# Reading a Toxin's Surface, One Replacement at a Time

The target is a toxin of the RelE/ParE family, from a bacterial type II toxin-antitoxin system. The binder covers a mostly greasy patch on it. At one edge is a strand containing Asp3, Ile5 and Thr6. Next come Pro8 and Asp9, then a helical surface with Leu11, Phe26 and Ile29. The chain's tail, around Glu101, Met102 and Lys104, closes the far side.

Target sequence: MFDVITHPDALLELKQLPDELRGRMFRLIERLRMDGNQLKMPHSKVIGGGLFELRIGDKNIARTLYAFEIDQRIYLLHAFVKKTQKTPTGTIEIARKRLKEMNK

The binder is a small protein of 78 residues that meets this patch mainly with its second and fourth helices. Helix 2 lays leucines 24 and 28 and alanine 27 on the target's helices. Helix 4 runs from the strand to the tail.

Starting binder sequence: MSRRERFREYLRRFRAALRSRKFLLAALIISEYLEKAKRSPEGRRDYRRFLREVEREYEENGSRAFRIQVRLFRERLR

Backbone model:
């Protein structure tokens, strides 16, 4: 089981998800905490550069970018509603910036 | 609800979430309190005190890793 630390901006983003998507995302984050790196597609996608993406629903419309760290830590970095199938470059840049802030 | 009552209620909720190992919920409780507290100088003083209690609870009932969580929230107070 993992310690889950959440960037404060990601907390606000998670809180602001539409109610149904928020509930589903919270349950998936709990699964991530328990399963860790064993959580795979379709629930988690490798993005690269140490980043992973939690995915919600048949159309995968809510996402949370996260990273693993030493000592069984998970950092939740950026939550958003996706308009397209591709993970936008801007969301990856946001997540990497927040990861750097958390590792300071 | 008075500022004192709000402080105690949020701290109670935080402790309960942490004892149940609901770390995301625990962090959300801190975030909600910050949003309310930052509206006044008195609230900001309360929030600083709240974070000292949170840090102690994380150290006693969580792992050392949660110092990062507290640091990030402290930085938001500026």
């Amino acid at each position: 089981m993992f310690d889950v630390i959440t960037h404060p901006d990601a907390l606000l983003e998670l809180k602001q998800l539409p109610d149904e998507l928020r509930g589903r995302m919270f349950r998936l984050i709990e699964r991530l905490r328990m399963d860790g790196n064993q959580l795979k597609m379709p629930h988690s996608k490798v993005i690269g550069g140490g980043l992973f993406e939690l995915r919600i629903g048949d159309k995968n419309i809510a996402r949370t970018l996260y990273a693993f760290e030493i000592d069984q830590r998970i950092y939740l970095l950026h939550a958003f509603v996706k308009k397209t199938q591709k993970t936008p470059t801007g969301t990856i840049e946001i997540a990497r910036k927040r990861l750097k802030e958390m590792n300071k | 609800m008075s500022r004192r009552e709000r402080f105690r209620e949020y701290l109670r909720r935080f402790r309960a979430a942490l004892r149940s190992r609901k770390f995301l919920l625990a962090a959300l409780i801190i975030s909600e309190y910050l949003e309310k507290a930052k509206r006044s100088p008195e609230g900001r003083r309360d929030y600083r005190r709240f974070l000292r209690e949170v840090e102690r609870e994380y150290e006693e009932n969580g792992s050392r890793a949660f110092r990062i969580q507290v640091r990030l929230f402290r930085e938001r107070l500026r």

Everything below is computed, structures and outcomes alike: a model judged each interface, and no assay was run. Whether any of these designs really binds is unknown. Each mutant is compared with the parent, meaning the best design so far, which at first is the starting design.

## 1. Arginine 21 to glutamate, leucine 28 to valine, arginine 71 to tryptophan, leucine 72 to phenylalanine

In the parent, Arg21 sat in a loop near the target's like-charged Arg33, and Leu28 packed on Leu11 and Phe26. On helix 4, Arg71 hydrogen-bonded to the backbone of Glu101, Met102 and Lys104, while Leu72 packed on Pro8 and Met102.

Per the model, this set of replacements probably lowered affinity for the target by a large margin, so the parent stayed. Phe72 kept its greasy contacts and added Ile5, but Trp71 only grazed Lys104. Losing arginine's hydrogen bonds to the tail may have contributed, though four changes came together.

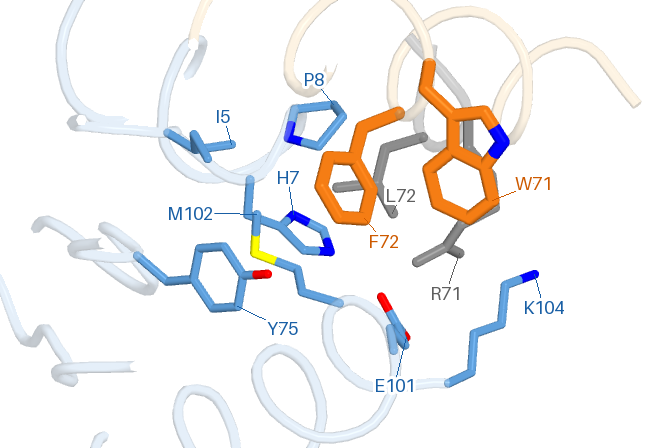
Leucine 72 to phenylalanine and arginine 71 to tryptophan near the target's Pro8, Met102 and Lys104, with old side chains gray, new ones orange and target residues blue. Here and below, any dashes link polar atoms that lie close in one sampled model; the text follows the consensus of the predictions, so the two can differ.

## 2. Alanine 27 to arginine, phenylalanine 66 to leucine, leucine 72 to lysine, arginine 76 to lysine

Ala27 packed on the target's Leu11, and Phe66 on Asp3 and Ile5. Leu72 packed on Pro8 and Met102. Near the end of helix 4, Arg76 packed on Pro8 and formed a salt bridge with Asp9.

Predicted engagement of the target by this mutant waned sharply, and the parent was kept. The model could not settle on a reliable placement, so there are no new contacts to read. One plausible cause is the charge that Arg27 and Lys72 brought to greasy positions.

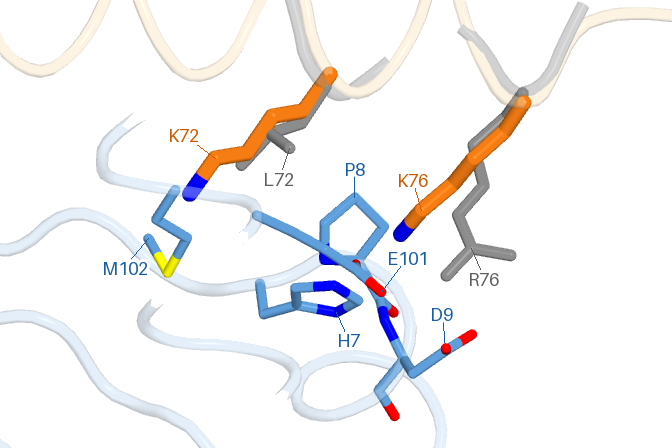
Leucine 72 to lysine and arginine 76 to lysine, laid onto the parent's pose near the target's Pro8, Asp9 and Met102.

## 3. Serine 63 to alanine, phenylalanine 66 to leucine, isoleucine 68 to phenylalanine, arginine 71 to tryptophan

Ser63, in the loop before helix 4, hydrogen-bonded to the target's Asp3. Phe66 packed on Asp3 and Ile5, and Ile68 on Ile5, Tyr75 and Met102. Arg71 held the backbone of the tail.

Versus the parent, this mutant was probably a much weaker binder, and it was set aside. The binder shifted on the surface. Leu66 kept only Ile5, Phe68 moved to His7, Glu101 and Met102, and neither Ala63 nor Trp71 held a lasting contact. The lost hydrogen bonds may have outweighed a new salt bridge between Arg21 and Asp3.

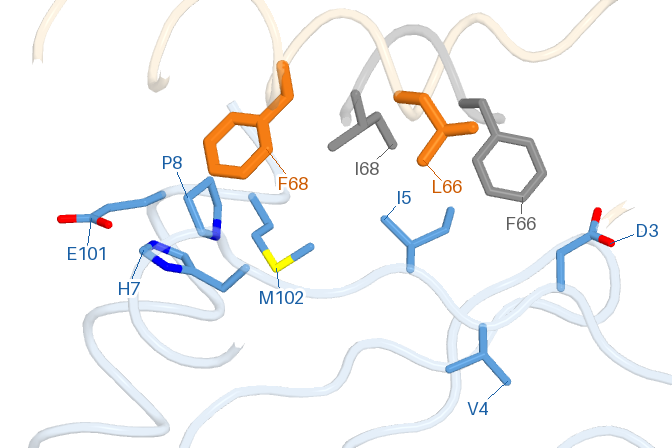
Isoleucine 68 to phenylalanine and phenylalanine 66 to leucine near the target's Asp3, Ile5, His7 and Met102.

## 4. Phenylalanine 66 to tyrosine

This single replacement was made at the start of helix 4, where Phe66 packed on the target's Asp3 and Ile5.

Judged against the parent, the mutant's predicted hold on the target was firmer, and it became the new parent. Tyr66 kept both packing contacts and added a hydrogen bond to the backbone of Val4. The likely reason is simple: tyrosine keeps the aromatic ring and adds a hydroxyl that can bond to the strand.

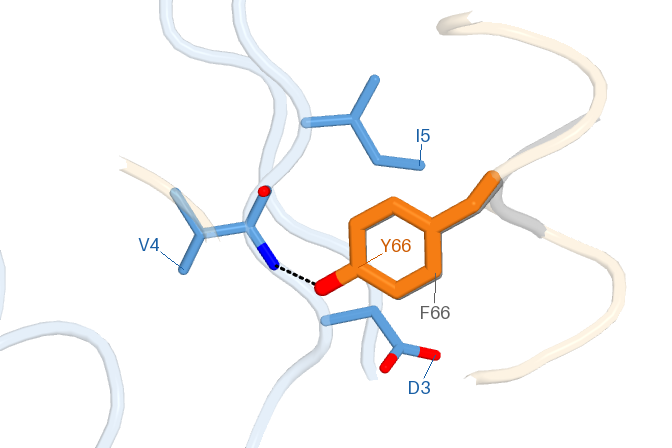
Phenylalanine 66 to tyrosine beside the target's Asp3, Val4 and Ile5.

## 5. Tyrosine 66 to arginine, isoleucine 68 to valine, glutamine 69 to serine, leucine 72 to tyrosine

All four sites lie on helix 4. Tyr66 made the contacts just described, and Ile68 packed on the target's Ile5, Arg73 and Tyr75. Gln69 packed on Ile5 and hydrogen-bonded to the backbone of Thr6, while Leu72 covered Pro8 and Met102.

Our model suggests that this combination strongly hindered recognition of the target, so the parent stood. No trustworthy pose emerged, leaving the contacts silent. Arg66 put a charge where an aromatic ring had packed on Ile5, which may be part of the problem.

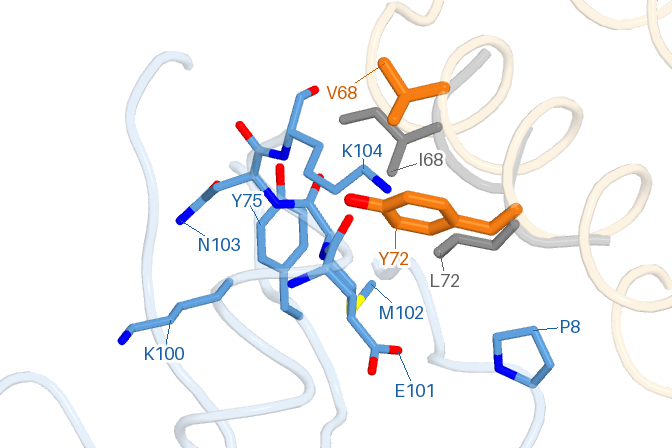
Leucine 72 to tyrosine and isoleucine 68 to valine, laid onto the parent's pose near the target's Pro8, Tyr75 and Met102.

## 6. Leucine 24 to tryptophan, leucine 28 to methionine, alanine 65 to leucine, tyrosine 66 to glutamate

On helix 2, Leu24 packed on the target's Phe26 and Ile29, and Leu28 on Leu11 and Phe26. On helix 4, Ala65 packed on Asp3 and Arg73, next to Tyr66 with its hold on the strand.

By the model's reckoning, the mutant was a much weaker binder than the parent, which was retained. Trp24 spread over six target residues, including Leu11, Phe26 and Ile29, yet Glu66 made no lasting contact. Glutamate shares its negative charge with nearby Asp3, a possible reason the strand was lost. More packing at one site did not rescue the whole.

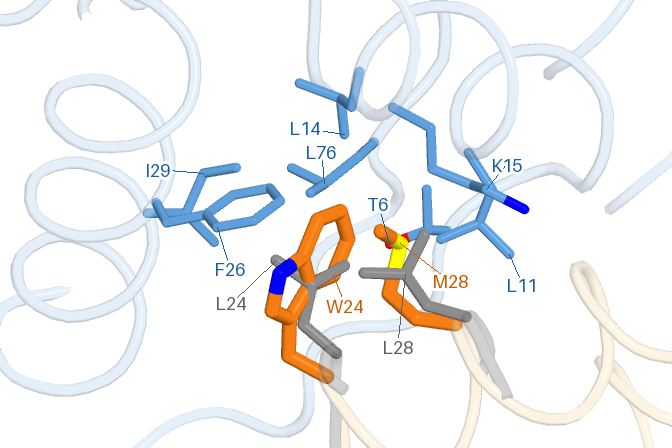
Leucine 24 to tryptophan and leucine 28 to methionine near the target's Leu11, Lys15, Phe26 and Ile29.

## 7. Leucine 24 to phenylalanine, leucine 28 to phenylalanine, alanine 65 to aspartate, arginine 71 to serine

The two leucines packed on the target's Leu11, Phe26 and Ile29. Ala65 sat against Asp3 and Arg73, and Arg71 hydrogen-bonded to the backbone of Glu101 and Met102.

Per the model, these replacements together probably lowered affinity for the target a great deal, and the parent was unchanged. The mutant had no dependable pose, so no single change can be blamed. Serine is much shorter than arginine and carries no charge, so it may have been unable to reach the tail.

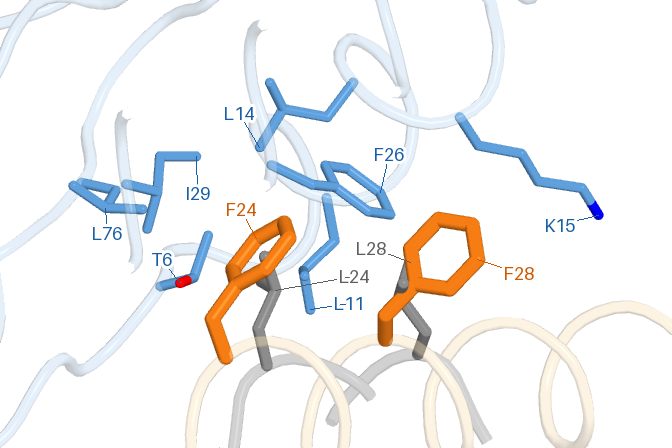
Leucines 24 and 28 to phenylalanine near the target's Leu11, Phe26 and Ile29.

## 8. Tyrosine 66 to leucine

Here only one residue changed. Tyr66 packed on the target's Asp3 and Ile5 and hydrogen-bonded to the backbone of Val4.

Predicted engagement of the target by the mutant waned markedly, and tyrosine stayed in the parent. Leu66 had no steady contact, and neighboring Ile68 lost its packing on Tyr75. Leucine is greasy but has neither ring nor hydroxyl, so greasiness alone was probably not enough here.

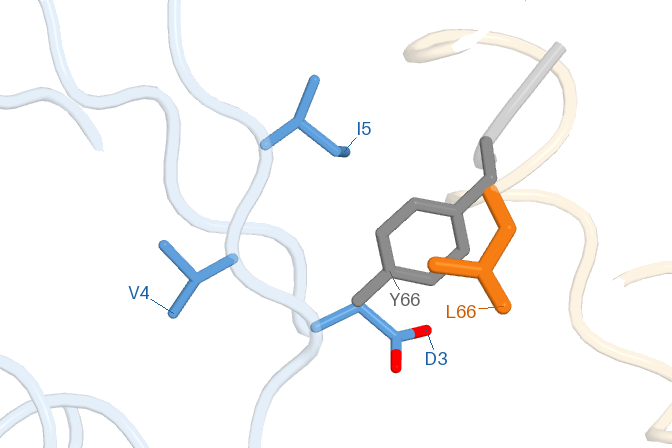
Tyrosine 66 to leucine beside the target's Asp3, Val4 and Ile5.

## 9. Alanine 27 to valine, leucine 28 to glutamine, leucine 72 to lysine, arginine 76 to lysine

Ala27 and Leu28 both packed on the target's Leu11, and Leu28 also reached Phe26. Leu72 covered Pro8 and Met102. Arg76 packed on Pro8 and paired with Asp9.

Versus the parent, this mutant was probably a far weaker binder, and it was not carried forward. Again the model offered no firm pose. Gln28 and Lys72 both replaced greasy side chains with polar ones on a greasy surface, a reasonable suspicion that the contacts cannot test.

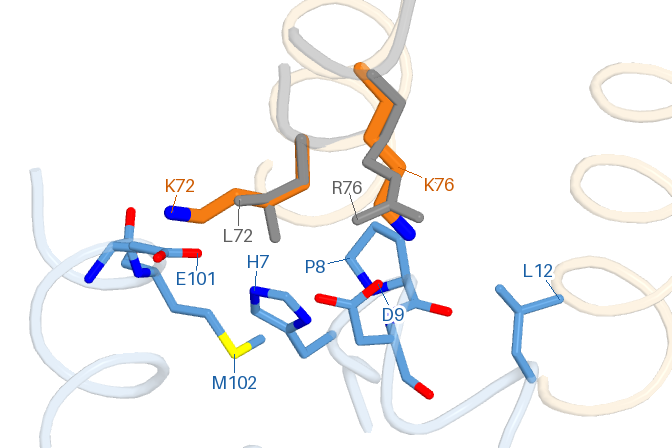
Leucine 72 to lysine and arginine 76 to lysine, laid onto the parent's pose near the target's Pro8, Asp9 and Met102.

## 10. Glutamine 69 to valine

In the middle of helix 4, Gln69 packed on the target's Ile5 and hydrogen-bonded to the backbone of Thr6.

Judged against the parent, the mutant's predicted hold on the target was much looser, so glutamine remained. Val69 only brushed Ile5, Thr6, Pro8 and Met102, and the binder shifted, costing Ala65 its packing on Asp3 and Arg73. Valine cannot replace glutamine's side-chain hydrogen bond, which may have mattered in this background.

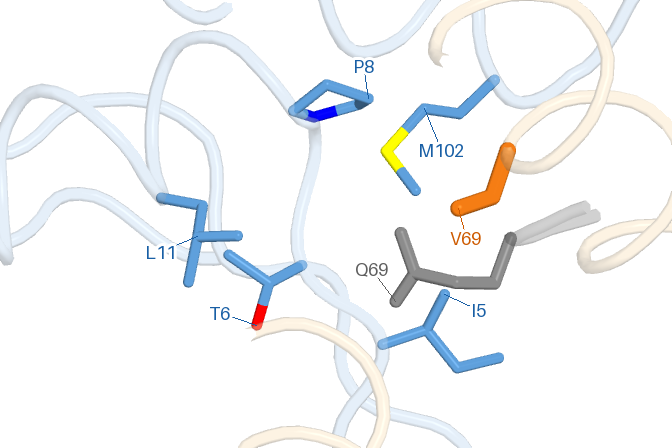
Glutamine 69 to valine near the target's Ile5, Thr6, Pro8 and Met102.

## 11. Arginine 4 to lysine

Arg4 lies on helix 1, away from the interface, and had no steady contact with the target.

Our model suggests that this replacement did not affect recognition of the target, and the parent was kept. Lys4 made no steady contact either. It swapped one positive side chain for another at a site that does not touch the toxin, so little change was to be expected.

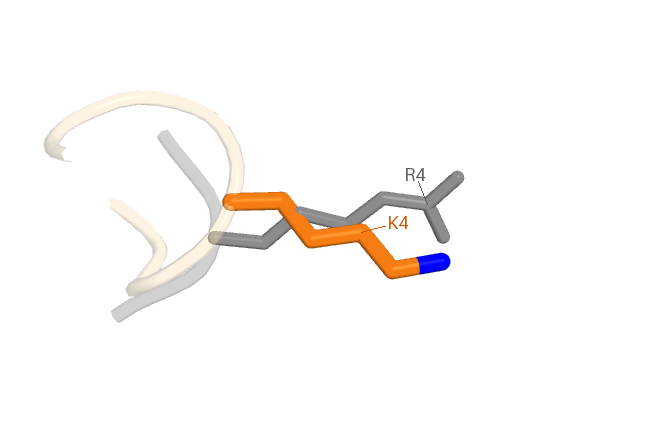
Arginine 4 to lysine, with no target residue close enough to be drawn.

## 12. Leucine 34 to tyrosine, isoleucine 68 to valine, glutamine 69 to valine, arginine 76 to lysine

Leu34, on helix 2, had no steady contact with the target. Ile68 packed on Ile5, Arg73 and Tyr75, and Gln69 on Ile5 with its hydrogen bond to Thr6. Arg76 packed on Pro8 and bridged to Asp9.

By the model's reckoning, the mutant was a stronger binder than the parent, and it became the new parent. Lys76 kept both the packing and the salt bridge, as its matching positive charge would allow. Otherwise contacts thinned: Val68 packed only on Met102, Val69 barely met the strand, and Ser63 lost its bond to Asp3. The contacts do not explain the gain, nor which replacement produced it. They do show that valine 69 was tolerated in this company.

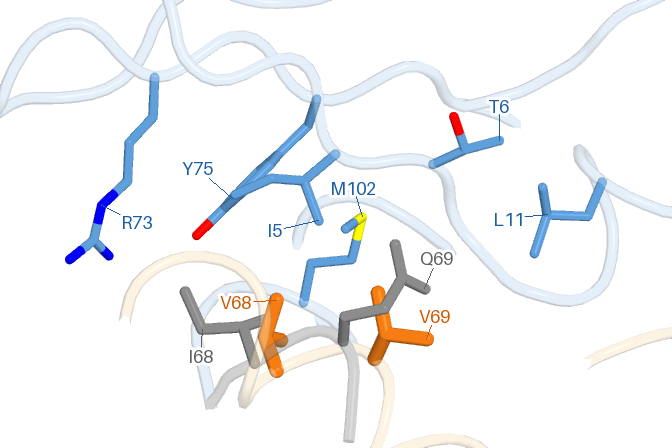
Isoleucine 68 to valine and glutamine 69 to valine near the target's Ile5, Thr6, Arg73 and Met102.

## 13. Leucine 24 to valine, alanine 27 to arginine, alanine 65 to tyrosine, leucine 72 to proline

Leu24 packed on the target's Phe26 and Ile29, Ala27 on Leu11, and Ala65 on Asp3 and Arg73. Leu72 now packed on Glu101 as well as Pro8 and Met102.

Per the model, this set probably lowered affinity for the target severely, leaving the parent in place. No convincing pose was found. Proline tends to disrupt helices, so placing it within helix 4 is one likely source of trouble among four.

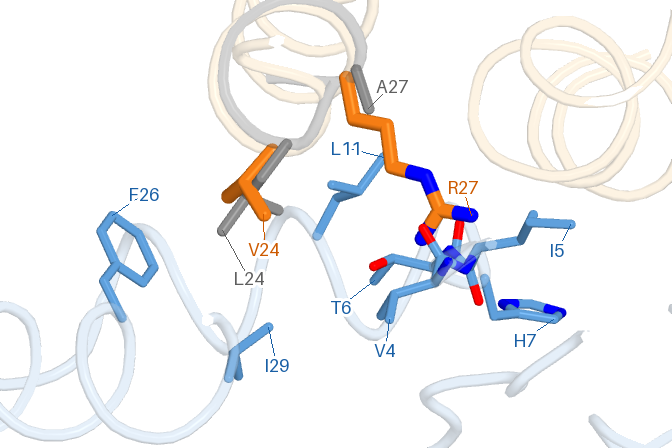
Leucine 24 to valine and alanine 27 to arginine, laid onto the parent's pose near the target's Leu11, Phe26 and Ile29.

## 14. Serine 31 to alanine

Ser31 sits on helix 2, where it packed on the target's Leu11.

Predicted engagement of the target by the mutant persisted essentially unchanged, so the parent was not replaced. Ala31 packed on Leu11 just as serine had. The two side chains are similarly small, which probably explains the tie. Around them, Leu28 gained Lys15, while Lys76 lost its packing on Pro8.

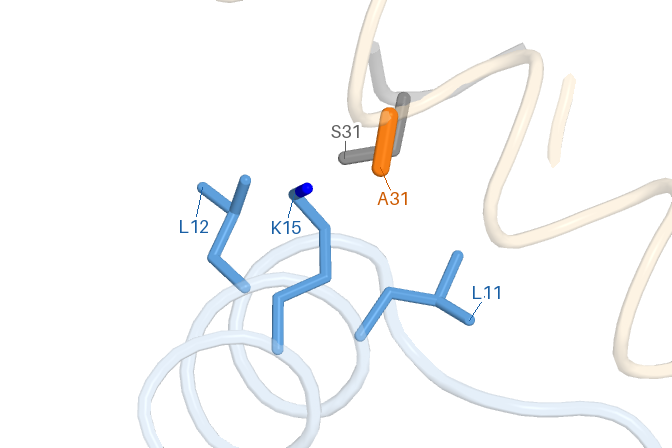
Serine 31 to alanine near the target's Leu11, Leu12 and Lys15.

## 15. Arginine 6 to alanine, alanine 65 to glutamine, glutamate 75 to lysine, arginine 78 to glutamine

Arg6 and Arg78 had no steady contact with the target, and Glu75 barely met Lys104. Ala65 packed on Asp3 and Arg73.

Versus the parent, this mutant was probably an equally good binder, and the parent stayed. Gln65 kept its neighbors, added Ile5 and hydrogen-bonded to Asp3. Lys75, however, came close to the like-charged Lys104. That repulsion may have offset the new bond, but the changes were not tested separately.

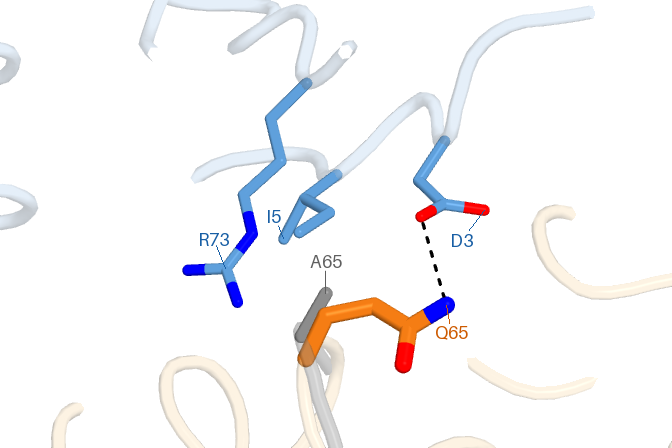
Alanine 65 to glutamine near the target's Asp3, Ile5 and Arg73.

## 16. Alanine 65 to glycine, valine 69 to histidine, arginine 71 to glutamine, leucine 72 to glycine

Ala65 packed on the target's Asp3 and Arg73, and Val69 touched Ile5 and Thr6 lightly. Arg71 held the backbone of Glu101, Met102 and Lys104, while Leu72 covered Pro8, Glu101 and Met102.

Judged against the parent, the mutant's predicted hold on the target was far looser, and it was dropped. The model gave no reliable pose. Glycine has no side chain to pack and tends to loosen helices, so two of them in helix 4 may have been costly.

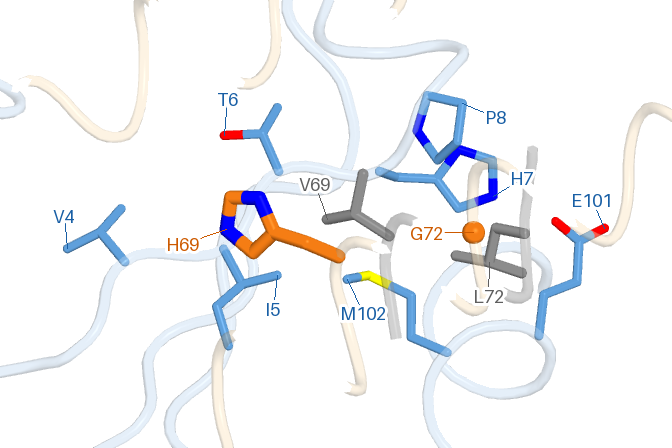
Leucine 72 to glycine and valine 69 to histidine, laid onto the parent's pose near the target's Ile5, Thr6, Pro8 and Met102.

## 17. Alanine 65 to histidine, leucine 72 to tryptophan, phenylalanine 73 to leucine, glutamate 75 to valine

Ala65 and Leu72 made the contacts described above. Phe73 packed on the target's Pro8 and Leu11, and Glu75 barely met Lys104.

Our model suggests that this combination strongly hindered recognition of the target, and the parent held its place. The binder shifted: Trp72 still packed on Pro8 and Glu101, but Leu73 lost contact, and Tyr66 came away from Asp3 and Ile5. Leucine lacks phenylalanine's broad ring, which may be why position 73 let go.

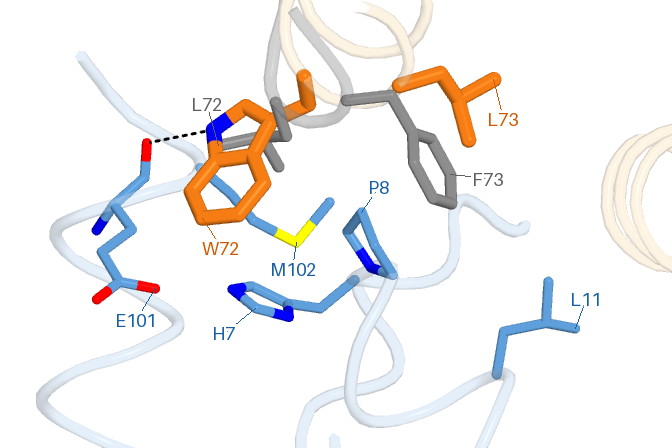
Leucine 72 to tryptophan and phenylalanine 73 to leucine near the target's Pro8, Leu11, Glu101 and Met102.

## 18. Leucine 24 to valine, glutamate 35 to isoleucine, tyrosine 66 to arginine, phenylalanine 73 to glycine

Leu24 packed on the target's Phe26 and Ile29, and Glu35 barely met Leu12. Tyr66 packed on Asp3 and Ile5, and Phe73 on Pro8 and Leu11.

By the model's reckoning, the mutant was a much weaker binder than the parent, which was kept. It had no confident placement. Two aromatic rings vanished at once, a likely loss of packing, although the separate effects are unknown.

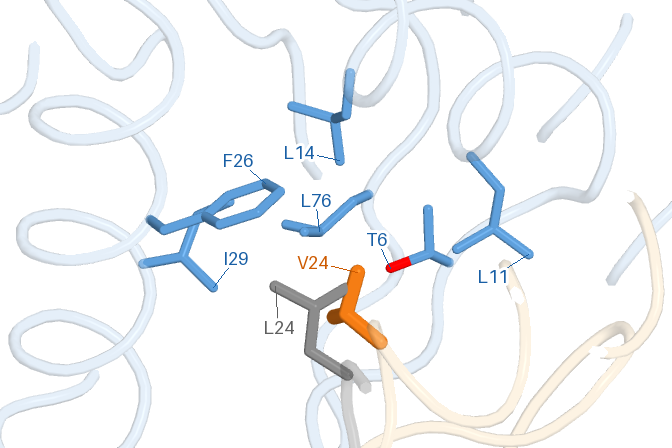
Leucine 24 to valine, laid onto the parent's pose near the target's Leu11, Phe26 and Ile29.

## The design that came out on top

The best design by prediction was the mutant from trial 12. It differs from the starting binder by tyrosines at 34 and 66, valines at 68 and 69, and lysine at 76.

Final binder sequence: MSRRERFREYLRRFRAALRSRKFLLAALIISEYYEKAKRSPEGRRDYRRFLREVEREYEENGSRAYRVVVRLFREKLR

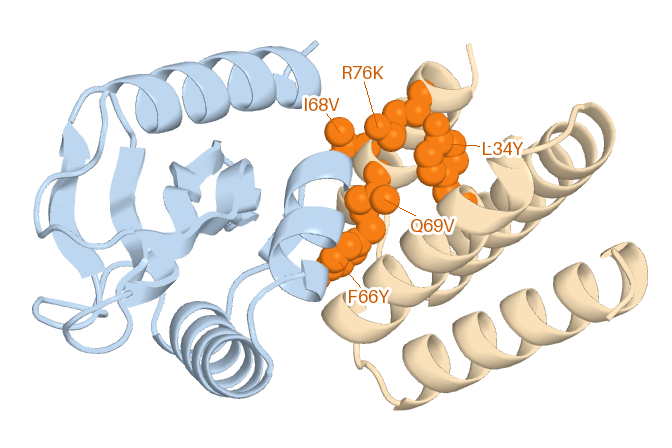
The whole final complex, with the target pale blue, the binder pale orange and the side chains that differ from the start shown as orange spheres.

## What this target wants from a binder

The clearest lesson is at position 66, facing Asp3 and Ile5. The predictions favor an aromatic residue there, tyrosine over phenylalanine. Leucine alone was much worse, and arginine and glutamate appeared only in mutants that fared badly.

On helix 2, the predictions favor keeping leucines 24 and 28 and alanine 27 against Leu11, Phe26 and Ile29. Every mutant that changed them did much worse, though always with other changes. Position 31 needs only something small.

On helix 4, leucine 72 and phenylalanine 73 suit the greasy ground around Pro8. Substitutes for either, even large greasy ones at 72, came only in losing combinations. Arginine 71 appears valuable for reaching the tail's backbone, with the same caution. Position 76 wants a positive charge for Asp9, and lysine can serve. Position 65 accepted glutamine, while other substitutes there came only in failing groups. Position 69 depends on its surroundings: valine lost ground alone but was part of a winning set.

The predictions favor avoiding charge on the greasy patch, and proline or glycine within helix 4. They also advise against judging a design by its number of contacts, since the final one improved while some of its contacts thinned.